The target is a nucleotidyltransferase domain-containing protein from a Chloroflexia bacterium.

Target sequence: MRRQVVVERNQSQTIPSEITPEFLDALRANGIVHAYAFGSRTRGEERADSDLDLLVTFDPPVSLLAQFGVANELSALCGCQVDLITDLHPAFAPYIEPTLIPLPLR

Starting antibody Fv, numbered sequentially along each chain: VH: EVKLVESEGGLVQPGSSMKFSCTASGFTFSDYAMAWVRQVPGKGLEWVANIMQDGIKKDYLDSLKSRFIISRDNAKNILYLQMSSLKSEDTATYYCARLRNMGQMSYWGQGTTLTVSS VL: DIVMTQSQKFMSTSVGDRVSVTCKASQNVNNYLAWYQQKPGQSPKALIYSIVNRYSGVPDRFTGSGSGTDFTLTINNVQSEDLAYFCQQSYTTPTTFGGGTKLEIK

Predicted complex (target, then binder):
Amino acid sequence: MRRQVVVERNQSQTIPSEITPEFLDALRANGIVHAYAFGSRTRGEERADSDLDLLVTFDPPVSLLAQFGVANELSALCGCQVDLITDLHPAFAPYIEPTLIPLPLR
Amino acid sequence: EVKLVESEGGLVQPGSSMKFSCTASGFTFSDYAMAWVRQVPGKGLEWVANIMQDGIKKDYLDSLKSRFIISRDNAKNILYLQMSSLKSEDTATYYCARLRNMGQMSYWGQGTTLTVSS
Amino acid sequence: DIVMTQSQKFMSTSVGDRVSVTCKASQNVNNYLAWYQQKPGQSPKALIYSIVNRYSGVPDRFTGSGSGTDFTLTINNVQSEDLAYFCQQSYTTPTTFGGGTKLEIK
């Protein structure tokens, strides 16, 4: 039997308000071609110091130092700490994948 | 503010059982995997166990898995470590920690000391 | 199990110095490498994740570098409260820590 998680996530998840058109432009300008939000900010359950969690794809791929630089730029734009990841750890993937919200980068 | 507070430690005899709790505040507890890590004074850190968000997937240091049980109560925001058949080598300061998405420990409690001695 | 080796257990230094704390993994850990600081009488504090990423509030005098199996935490402008540093790999279970490097500050 599948979990009931899908019902809660479909009814309660939205794109975080911190992801403004300017933020989306910054994602595009840095070569991000796919982006997903997840975590507490997608459910309105965040605290002021909560991370903004993003799973992204760079095309072409960039170095870890460049990824850190992009995360800092995005953090400055939204006023919160951006956690920018490009891969899901296999142990965590089953818990994160069902919660991903695609961002409109087109 | 993220805060993790372990229950009071203790002095117990070998063969005893002990249960630690860790009360979490300042974040949505059910969104995060949690861990226990221990430290013998003057020695390095040793991972004890992980528990995933739903409380079902658990991993233990192989040498401890027959004696230690990690669990969580997401309604109360509490992480637990049940320890049985305690040995002198279990003497350590025990920390609860919040895991990031790639297994890093972003926040640590202040620690609680278990002493197992005759 | 992946062994994390910090070959220097103690390093003598002075306030204002630049020091490099090294960590070697027994096999490739990709970018699943983190650094922690521990001051006397305190619990560990997260400094760096994914080799290079500083947590919010961590001063930029701490920089992480390396890849694969060889990693370095560089500490510029060493201060009197800088005491012990541990690396961690989270690539495989069990997650493992280096033995630690303690700065001895004159």

All structures and binding outcomes here are computed predictions, not measurements.

## Round 1: Heavy-chain 53

Heavy-chain Gln53→Trp is predicted to preserve binding. This CDR-H2 glutamine rests against target Tyr95. Tryptophan also reaches target Phe92, but heavy-chain Leu99 loses its hold on that ring, so the gain may simply be offset. The starting sequence remains the working design.

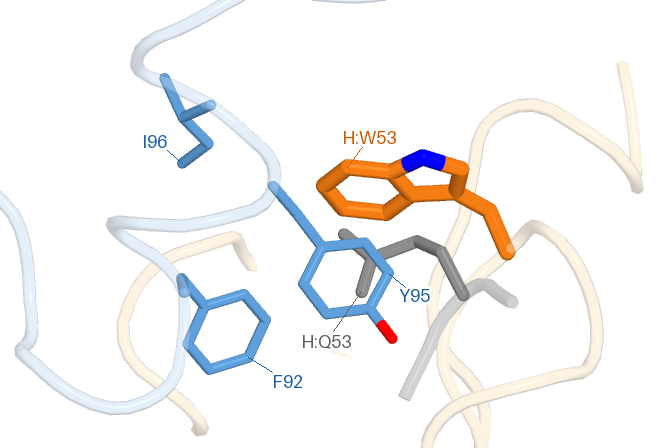
Heavy-chain Gln53→Trp beside target Phe92, Tyr95 and Ile96, with the old side chain gray, the new one orange and the target's residues blue. In every panel, a dashed line is a polar contact in that particular model; the text goes by what most predictions agree on, which may be fewer bonds.

## Round 2: Heavy-chain 52

The heavy-chain Met52→Leu variant probably binds much worse. Met52, in CDR-H2, lies against target Phe92 and Tyr95. The variant cannot be placed reliably, so any explanation is tentative: flexible methionine may fit these rings in a way that branched leucine cannot. Met52 stays.

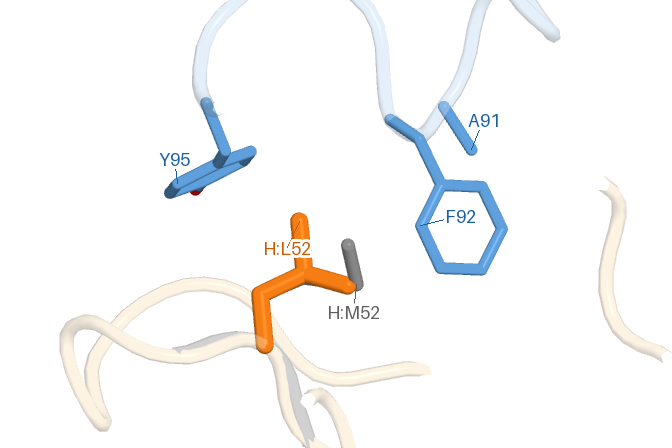
Heavy-chain Met52→Leu, overlaid on the earlier pose, near target Ala91, Phe92 and Tyr95.

## Round 3: Light-chain 54 and 90

Against the working design, light-chain Arg54→His + Ser90→Asn is predicted to leave binding about unchanged. In CDR-L2, histidine touches target Phe68 as arginine does. In CDR-L3, asparagine keeps the backbone hydrogen bond to target His89 and adds another, while heavy-chain Arg100 gains a salt bridge to target Asp53. The extra contacts bring no evident benefit, and neither mutation is kept.

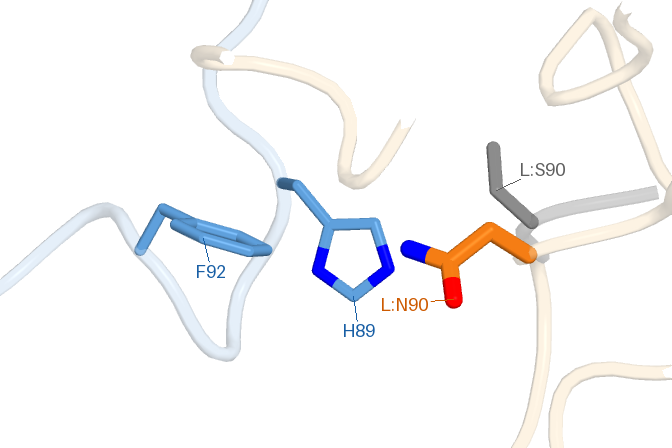
Light-chain Ser90→Asn beside target His89 and Phe92.

## Round 4: Heavy-chain 54

When heavy-chain Asp54→Ala is set against the working design, its predicted binding is far inferior. The CDR-H2 aspartate sits against target Tyr95, and the alanine variant has no dependable pose. The carboxylate may support that contact or the loop's shape. Asp54 is retained.

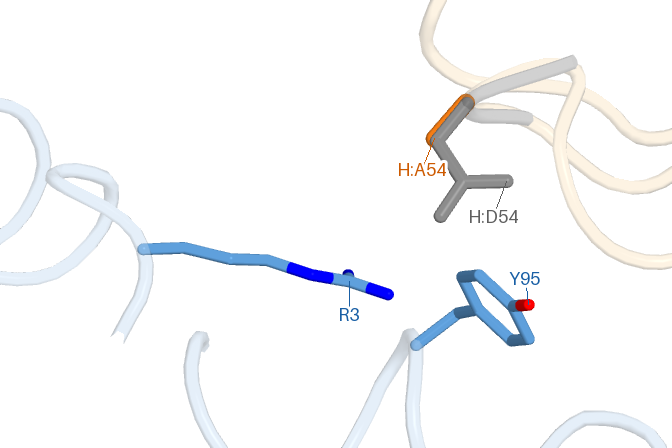
Heavy-chain Asp54→Ala, overlaid on the earlier pose, near target Arg3 and Tyr95.

## Round 5: Heavy-chain 31

Heavy-chain Asp31→Asn strengthens predicted binding. In CDR-H1, the aspartate forms a salt bridge with target Arg43 but also sits near the like charge of target Glu45. Neutral asparagine lies against that arginine and hydrogen-bonds to the glutamate, suggesting that relieving repulsion is worth more than the salt bridge.

Elsewhere, heavy-chain Asp54 gains a hydrogen bond to target Tyr95, heavy-chain Arg100 pairs with target Asp53, and heavy-chain Met102 meets target Leu88. CDR-L2 loses some packing on target Leu64 and Phe68. This becomes the working design.

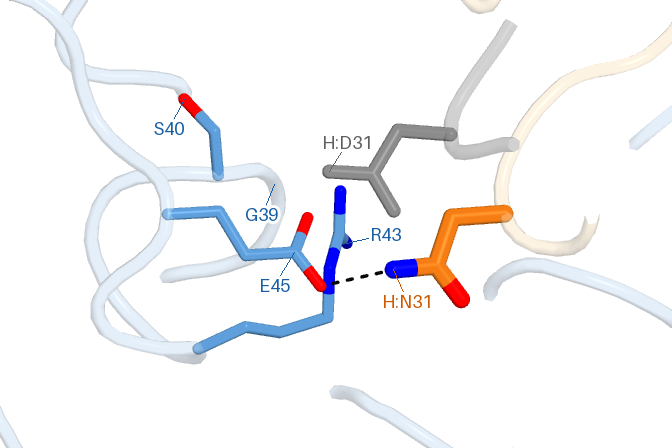
Heavy-chain Asp31→Asn beside target Ser40, Arg43 and Glu45.

## Round 6: Heavy-chain 100

The heavy-chain Arg100→Asn variant is expected to bind much worse. From CDR-H3, arginine forms salt bridges with target Asp51, Asp53 and Asp83. Short, neutral asparagine cannot balance this acidic cluster, which plausibly explains why no convincing pose emerges. Arg100 stays.

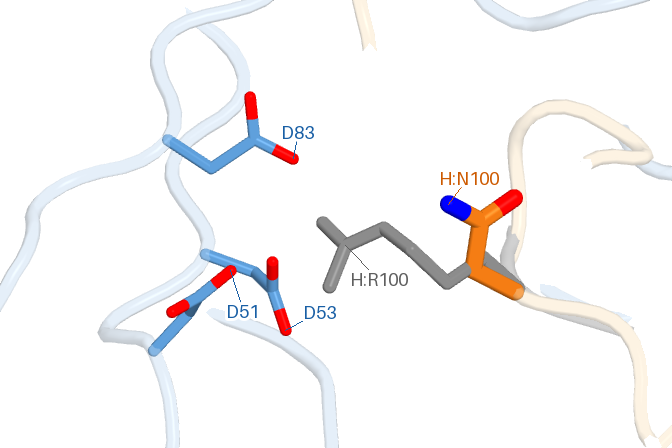
Heavy-chain Arg100→Asn, overlaid on the earlier pose, near target Asp51, Asp53 and Asp83.

## Round 7: Heavy-chain 53 and 101

Heavy-chain Gln53→Pro + Asn101→Ile is predicted to make a far poorer binder. The original residues touch target Tyr95 from CDR-H2, and target Phe38 and Ile96 from CDR-H3. The variant's placement is uncertain. Proline could distort its loop, or isoleucine could fit badly, but the pair does not tell us which. Both are discarded.

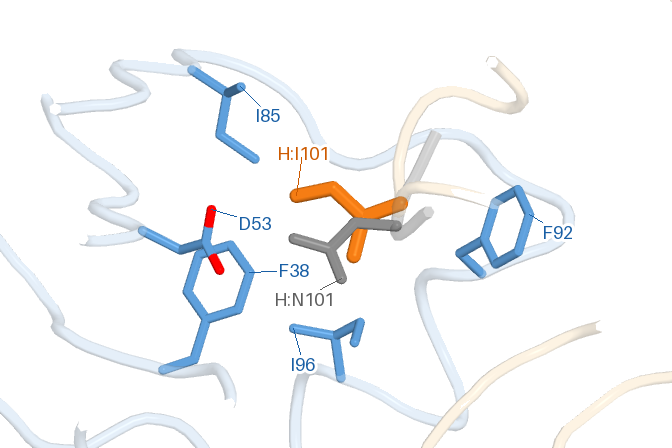
Heavy-chain Asn101→Ile near target Phe38, Asp53, Ile85, Phe92 and Ile96.

## Round 8: Heavy-chain 101

With heavy-chain Asn101→Tyr, modelled binding is superior to that of the working design. Tyrosine keeps the contacts with target Phe38 and Ile96, extends to target Ile85 and Phe92, and hydrogen-bonds to target Asp53 and Asp83. Its ring and hydroxyl appear to suit a hydrophobic site with an acidic edge. Although heavy-chain Met102 loses its packing on target Leu88 and His89, Tyr101 is carried forward.

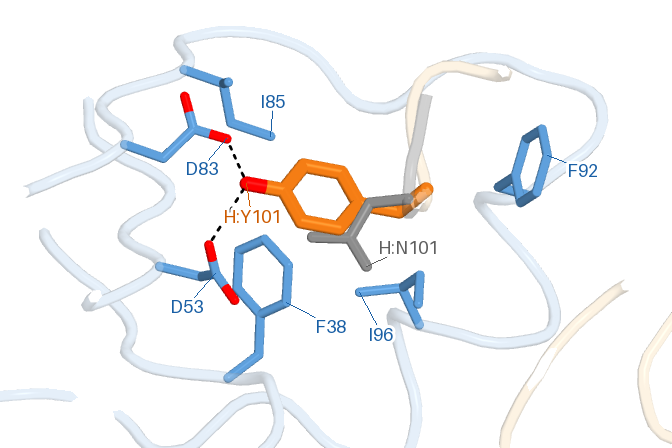
Heavy-chain Asn101→Tyr among target Phe38, Asp53, Asp83, Ile85, Phe92 and Ile96.

## Round 9: Light-chain 93

Light-chain Thr93→Asp weakens predicted binding. Neither side chain at this CDR-L3 position touches the target consistently, so the contacts do not explain the loss. Threonine stays.

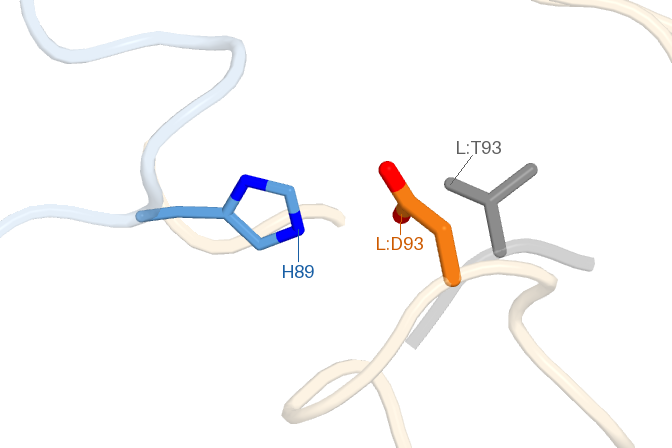
Light-chain Thr93→Asp with target His89.

## Round 10: Heavy-chain 102

The heavy-chain Met102→Val variant probably binds much worse. This CDR-H3 methionine only grazes target Ile85, His89 and Phe92, and valine grazes just the last. Such faint contacts hardly account for so large a loss; a short side chain branched near the backbone may also disturb the loop. Valine is rejected.

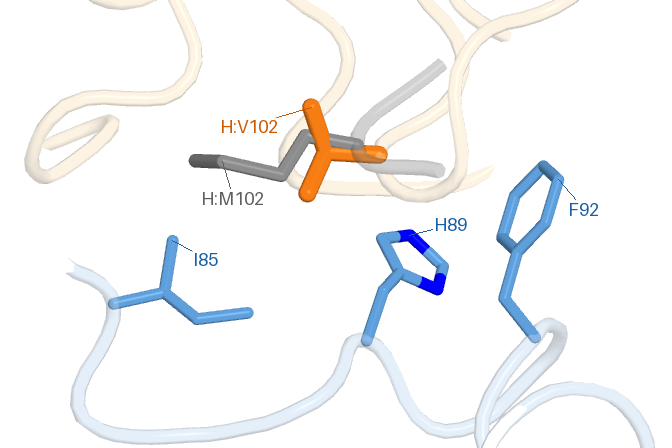
Heavy-chain Met102→Val near target Ile85, His89 and Phe92.

## Round 11: Heavy-chain 32 and 99

Heavy-chain Tyr32→Ile + Leu99→Gly is predicted to leave a far poorer binder. Originally, Tyr32 in CDR-H1 brushes target Ser40, Arg43 and Glu45, while Leu99 in CDR-H3 rests on target Phe92. The variant adopts a different pose, with isoleucine against target Phe68 and glycine just reaching it. Removing this bulk may undermine the original arrangement, though neither mutation can be blamed alone. Neither is kept.

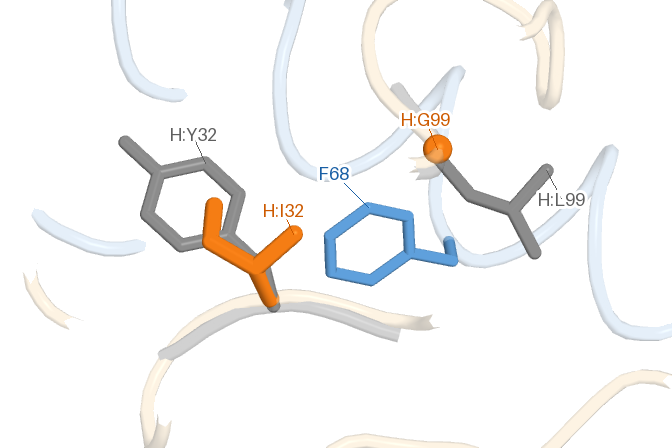
Heavy-chain Tyr32→Ile + Leu99→Gly near target Phe68, with the old binder overlaid on the new pose.

## Round 12: Heavy-chain 101 and light-chain 56

Set against the working design, heavy-chain Tyr101→Ser + light-chain Ser56→Trp shows far inferior predicted binding. Of tyrosine's packing and hydrogen bonds, serine retains only the contact with target Ile96. In CDR-L2, tryptophan lies against target Ala48 and Asp49 but gives up a hydrogen bond to the latter. Round 8 makes the missing tyrosine a likely cause, although tryptophan may contribute. The pair is dropped.

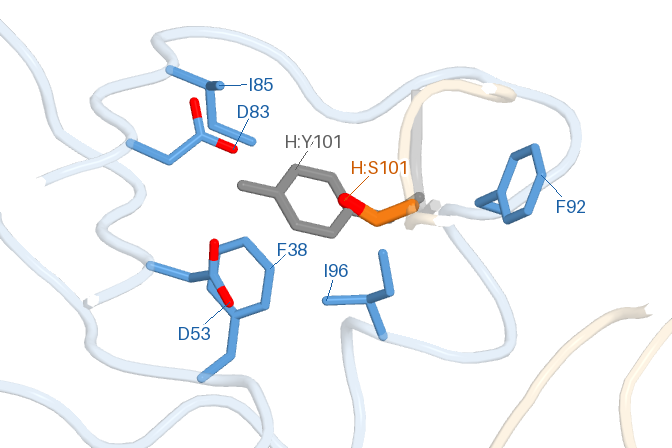
Heavy-chain Tyr101→Ser among target Phe38, Asp53, Asp83, Ile85, Phe92 and Ile96.

## Round 13: Heavy-chain 32 and 103

Heavy-chain Tyr32→Val + Gly103→Ser weakens predicted binding. Valine loses tyrosine's light contacts with target Ser40, Arg43 and Glu45. In CDR-H3, serine presses on target Phe92, which glycine only skims. Heavy-chain Ala33 also meets that ring, while light-chain Asn53 leaves target Gln81. Both variants lacking heavy-chain Tyr32 fare worse, hinting at a supporting role, but each carries a second mutation. The working design stands.

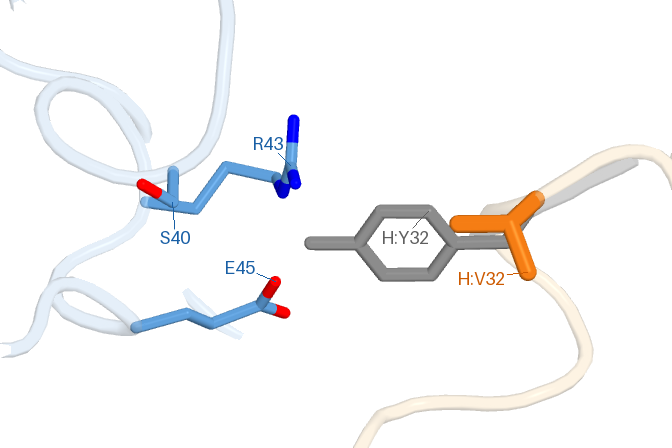
Heavy-chain Tyr32→Val near target Ser40, Arg43 and Glu45.

## Round 14: Heavy-chain 54

The heavy-chain Asp54→Arg variant is expected to bind much worse. Aspartate now both touches and hydrogen-bonds to target Tyr95, whereas arginine yields no trustworthy pose. Together with the alanine result, this suggests a need for a short, acidic hydrogen-bond acceptor. Asp54 stays.

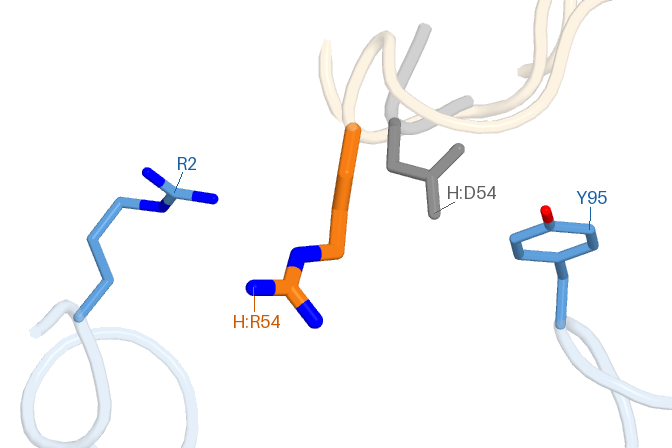
Heavy-chain Asp54→Arg near target Arg2 and Tyr95.

## Round 15: Heavy-chain 102 and light-chain 91

Heavy-chain Met102→His + light-chain Tyr91→Lys is predicted to make a better binder. Histidine settles against target Ile85 and His89, which methionine only grazes, perhaps because its ring offers a broad face that valine also lacks. In CDR-L3, tyrosine's faint contact with target His89 gives way to a backbone hydrogen bond, which need not reflect lysine's charge. The credit cannot be divided, and both enter the working design.

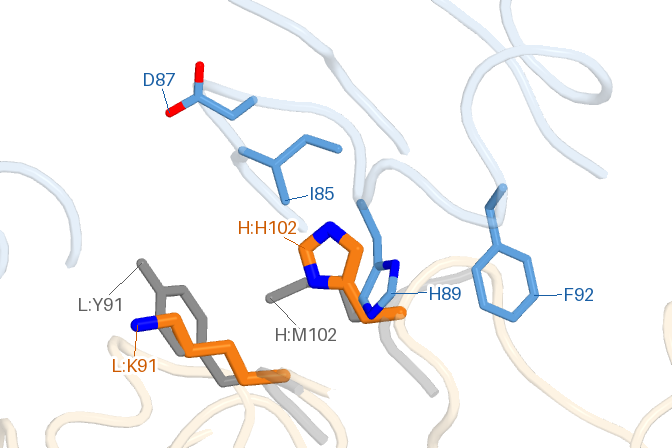
Heavy-chain Met102→His + light-chain Tyr91→Lys around target Ile85, Asp87, His89 and Phe92.

## Round 16: Light-chain 49 and 53

For light-chain Tyr49→His + Asn53→Tyr, modelled binding is superior to that of the working design. The framework tyrosine hydrogen-bonds to target Asp51 and Gln81 and lies against target Asp83; histidine merely brushes the aspartates. In CDR-L2, asparagine touches target Gln81, whereas the new tyrosine packs against target Phe68 and Ala71 and hydrogen-bonds to target Gln67 and the target Leu84 backbone.

Light-chain Ile51 and Val52 regain target Leu64, while light-chain Asn31 loosens from it and heavy-chain Arg100 loses its salt bridges to target Asp51 and Asp53. The closer fit along the target helix plausibly outweighs these losses, though neither mutation is tested alone. Both are carried forward.

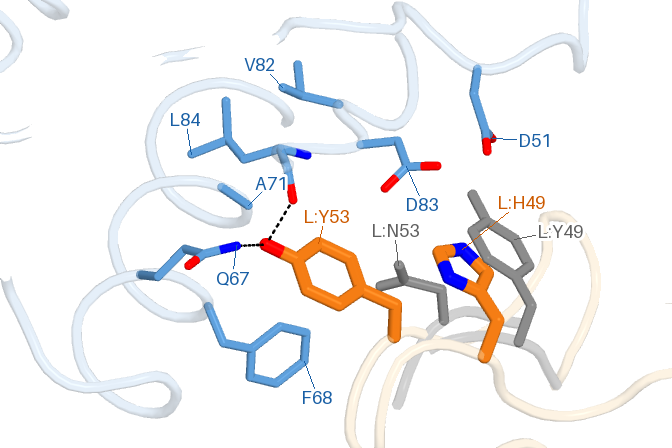
Light-chain Tyr49→His + Asn53→Tyr near target Asp51, Gln67, Phe68, Ala71, Asp83 and Leu84.

## Round 17: Heavy-chain 52 and 54

Heavy-chain Met52→Trp + Asp54→Val greatly weakens predicted binding. Tryptophan keeps target Tyr95 and hydrogen-bonds to the target Ala91 backbone, but loses target Phe92. Valine loses aspartate's packing and hydrogen bond with target Tyr95. Earlier substitutions at each position also fare badly, so either could be responsible. Both are rejected.

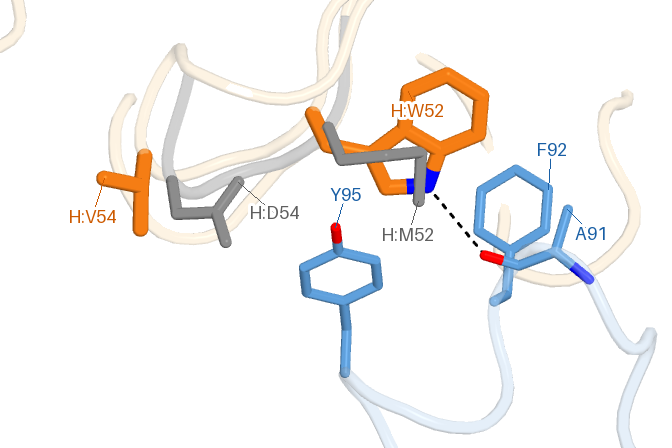
Heavy-chain Met52→Trp + Asp54→Val near target Ala91, Phe92 and Tyr95.

## Round 18: Light-chain 31

The light-chain Asn31→Ser variant probably binds about equally well. This CDR-L1 asparagine now only skims target Leu64, and serine makes no lasting contact, so little seems to be at stake. Asparagine is retained.

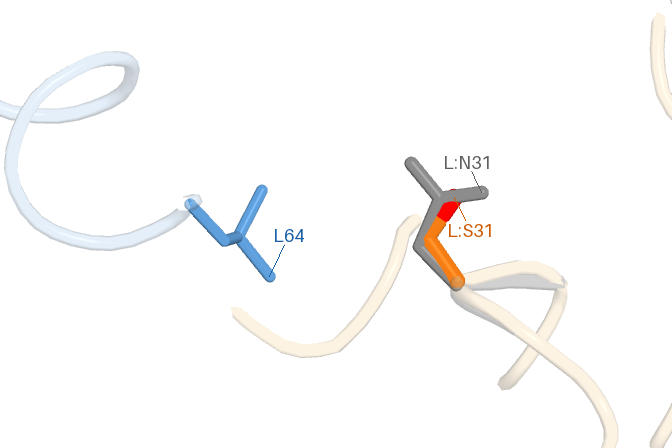
Light-chain Asn31→Ser near target Leu64.

## The final design and what the target wants

The best design is that of round 16, combining heavy-chain Asp31→Asn + Asn101→Tyr + Met102→His with light-chain Tyr49→His + Asn53→Tyr + Tyr91→Lys. It is predicted to bind far better than the start, with a confidently modelled interface.

Final sequence: VH: EVKLVESEGGLVQPGSSMKFSCTASGFTFSNYAMAWVRQVPGKGLEWVANIMQDGIKKDYLDSLKSRFIISRDNAKNILYLQMSSLKSEDTATYYCARLRYHGQMSYWGQGTTLTVSS VL: DIVMTQSQKFMSTSVGDRVSVTCKASQNVNNYLAWYQQKPGQSPKALIHSIVYRYSGVPDRFTGSGSGTDFTLTINNVQSEDLAYFCQQSKTTPTTFGGGTKLEIK

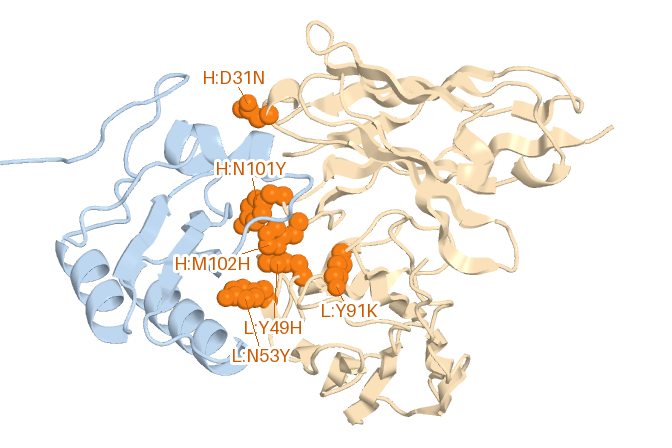
The final complex, with the target pale blue, the binder pale orange and the side chains that differ from the start as orange spheres.

In CDR-H3, the predictions favor a positive charge beside a polar aromatic residue: heavy-chain Arg100 pairs with target Asp83, while heavy-chain Tyr101 covers target Phe38, Ile85 and Ile96 and hydrogen-bonds to the adjacent aspartates. Around target Phe92 and Tyr95, they favor keeping flexible heavy-chain Met52, acidic heavy-chain Asp54 and, less certainly, hydrophobic heavy-chain Leu99. Opposite target Arg43 and Glu45, they prefer a neutral amide at heavy-chain 31.

The paired mutations support, with less certainty about each member, heavy-chain His102 and light-chain Lys91 at the target's His89 loop, and light-chain Tyr53 against the Gln67–Ala71 helix, accompanied by light-chain His49.

The predictions argue against neutralizing heavy-chain 100, shrinking heavy-chain 101 or 102, replacing heavy-chain Met52 or Asp54, and placing aspartate at heavy-chain 31 or light-chain 93. Heavy-chain Tyr32 is probably best left alone. Added contacts do not guarantee a predicted gain; the clearest improvements come from matching a side chain to both the shape and the charge of its surroundings.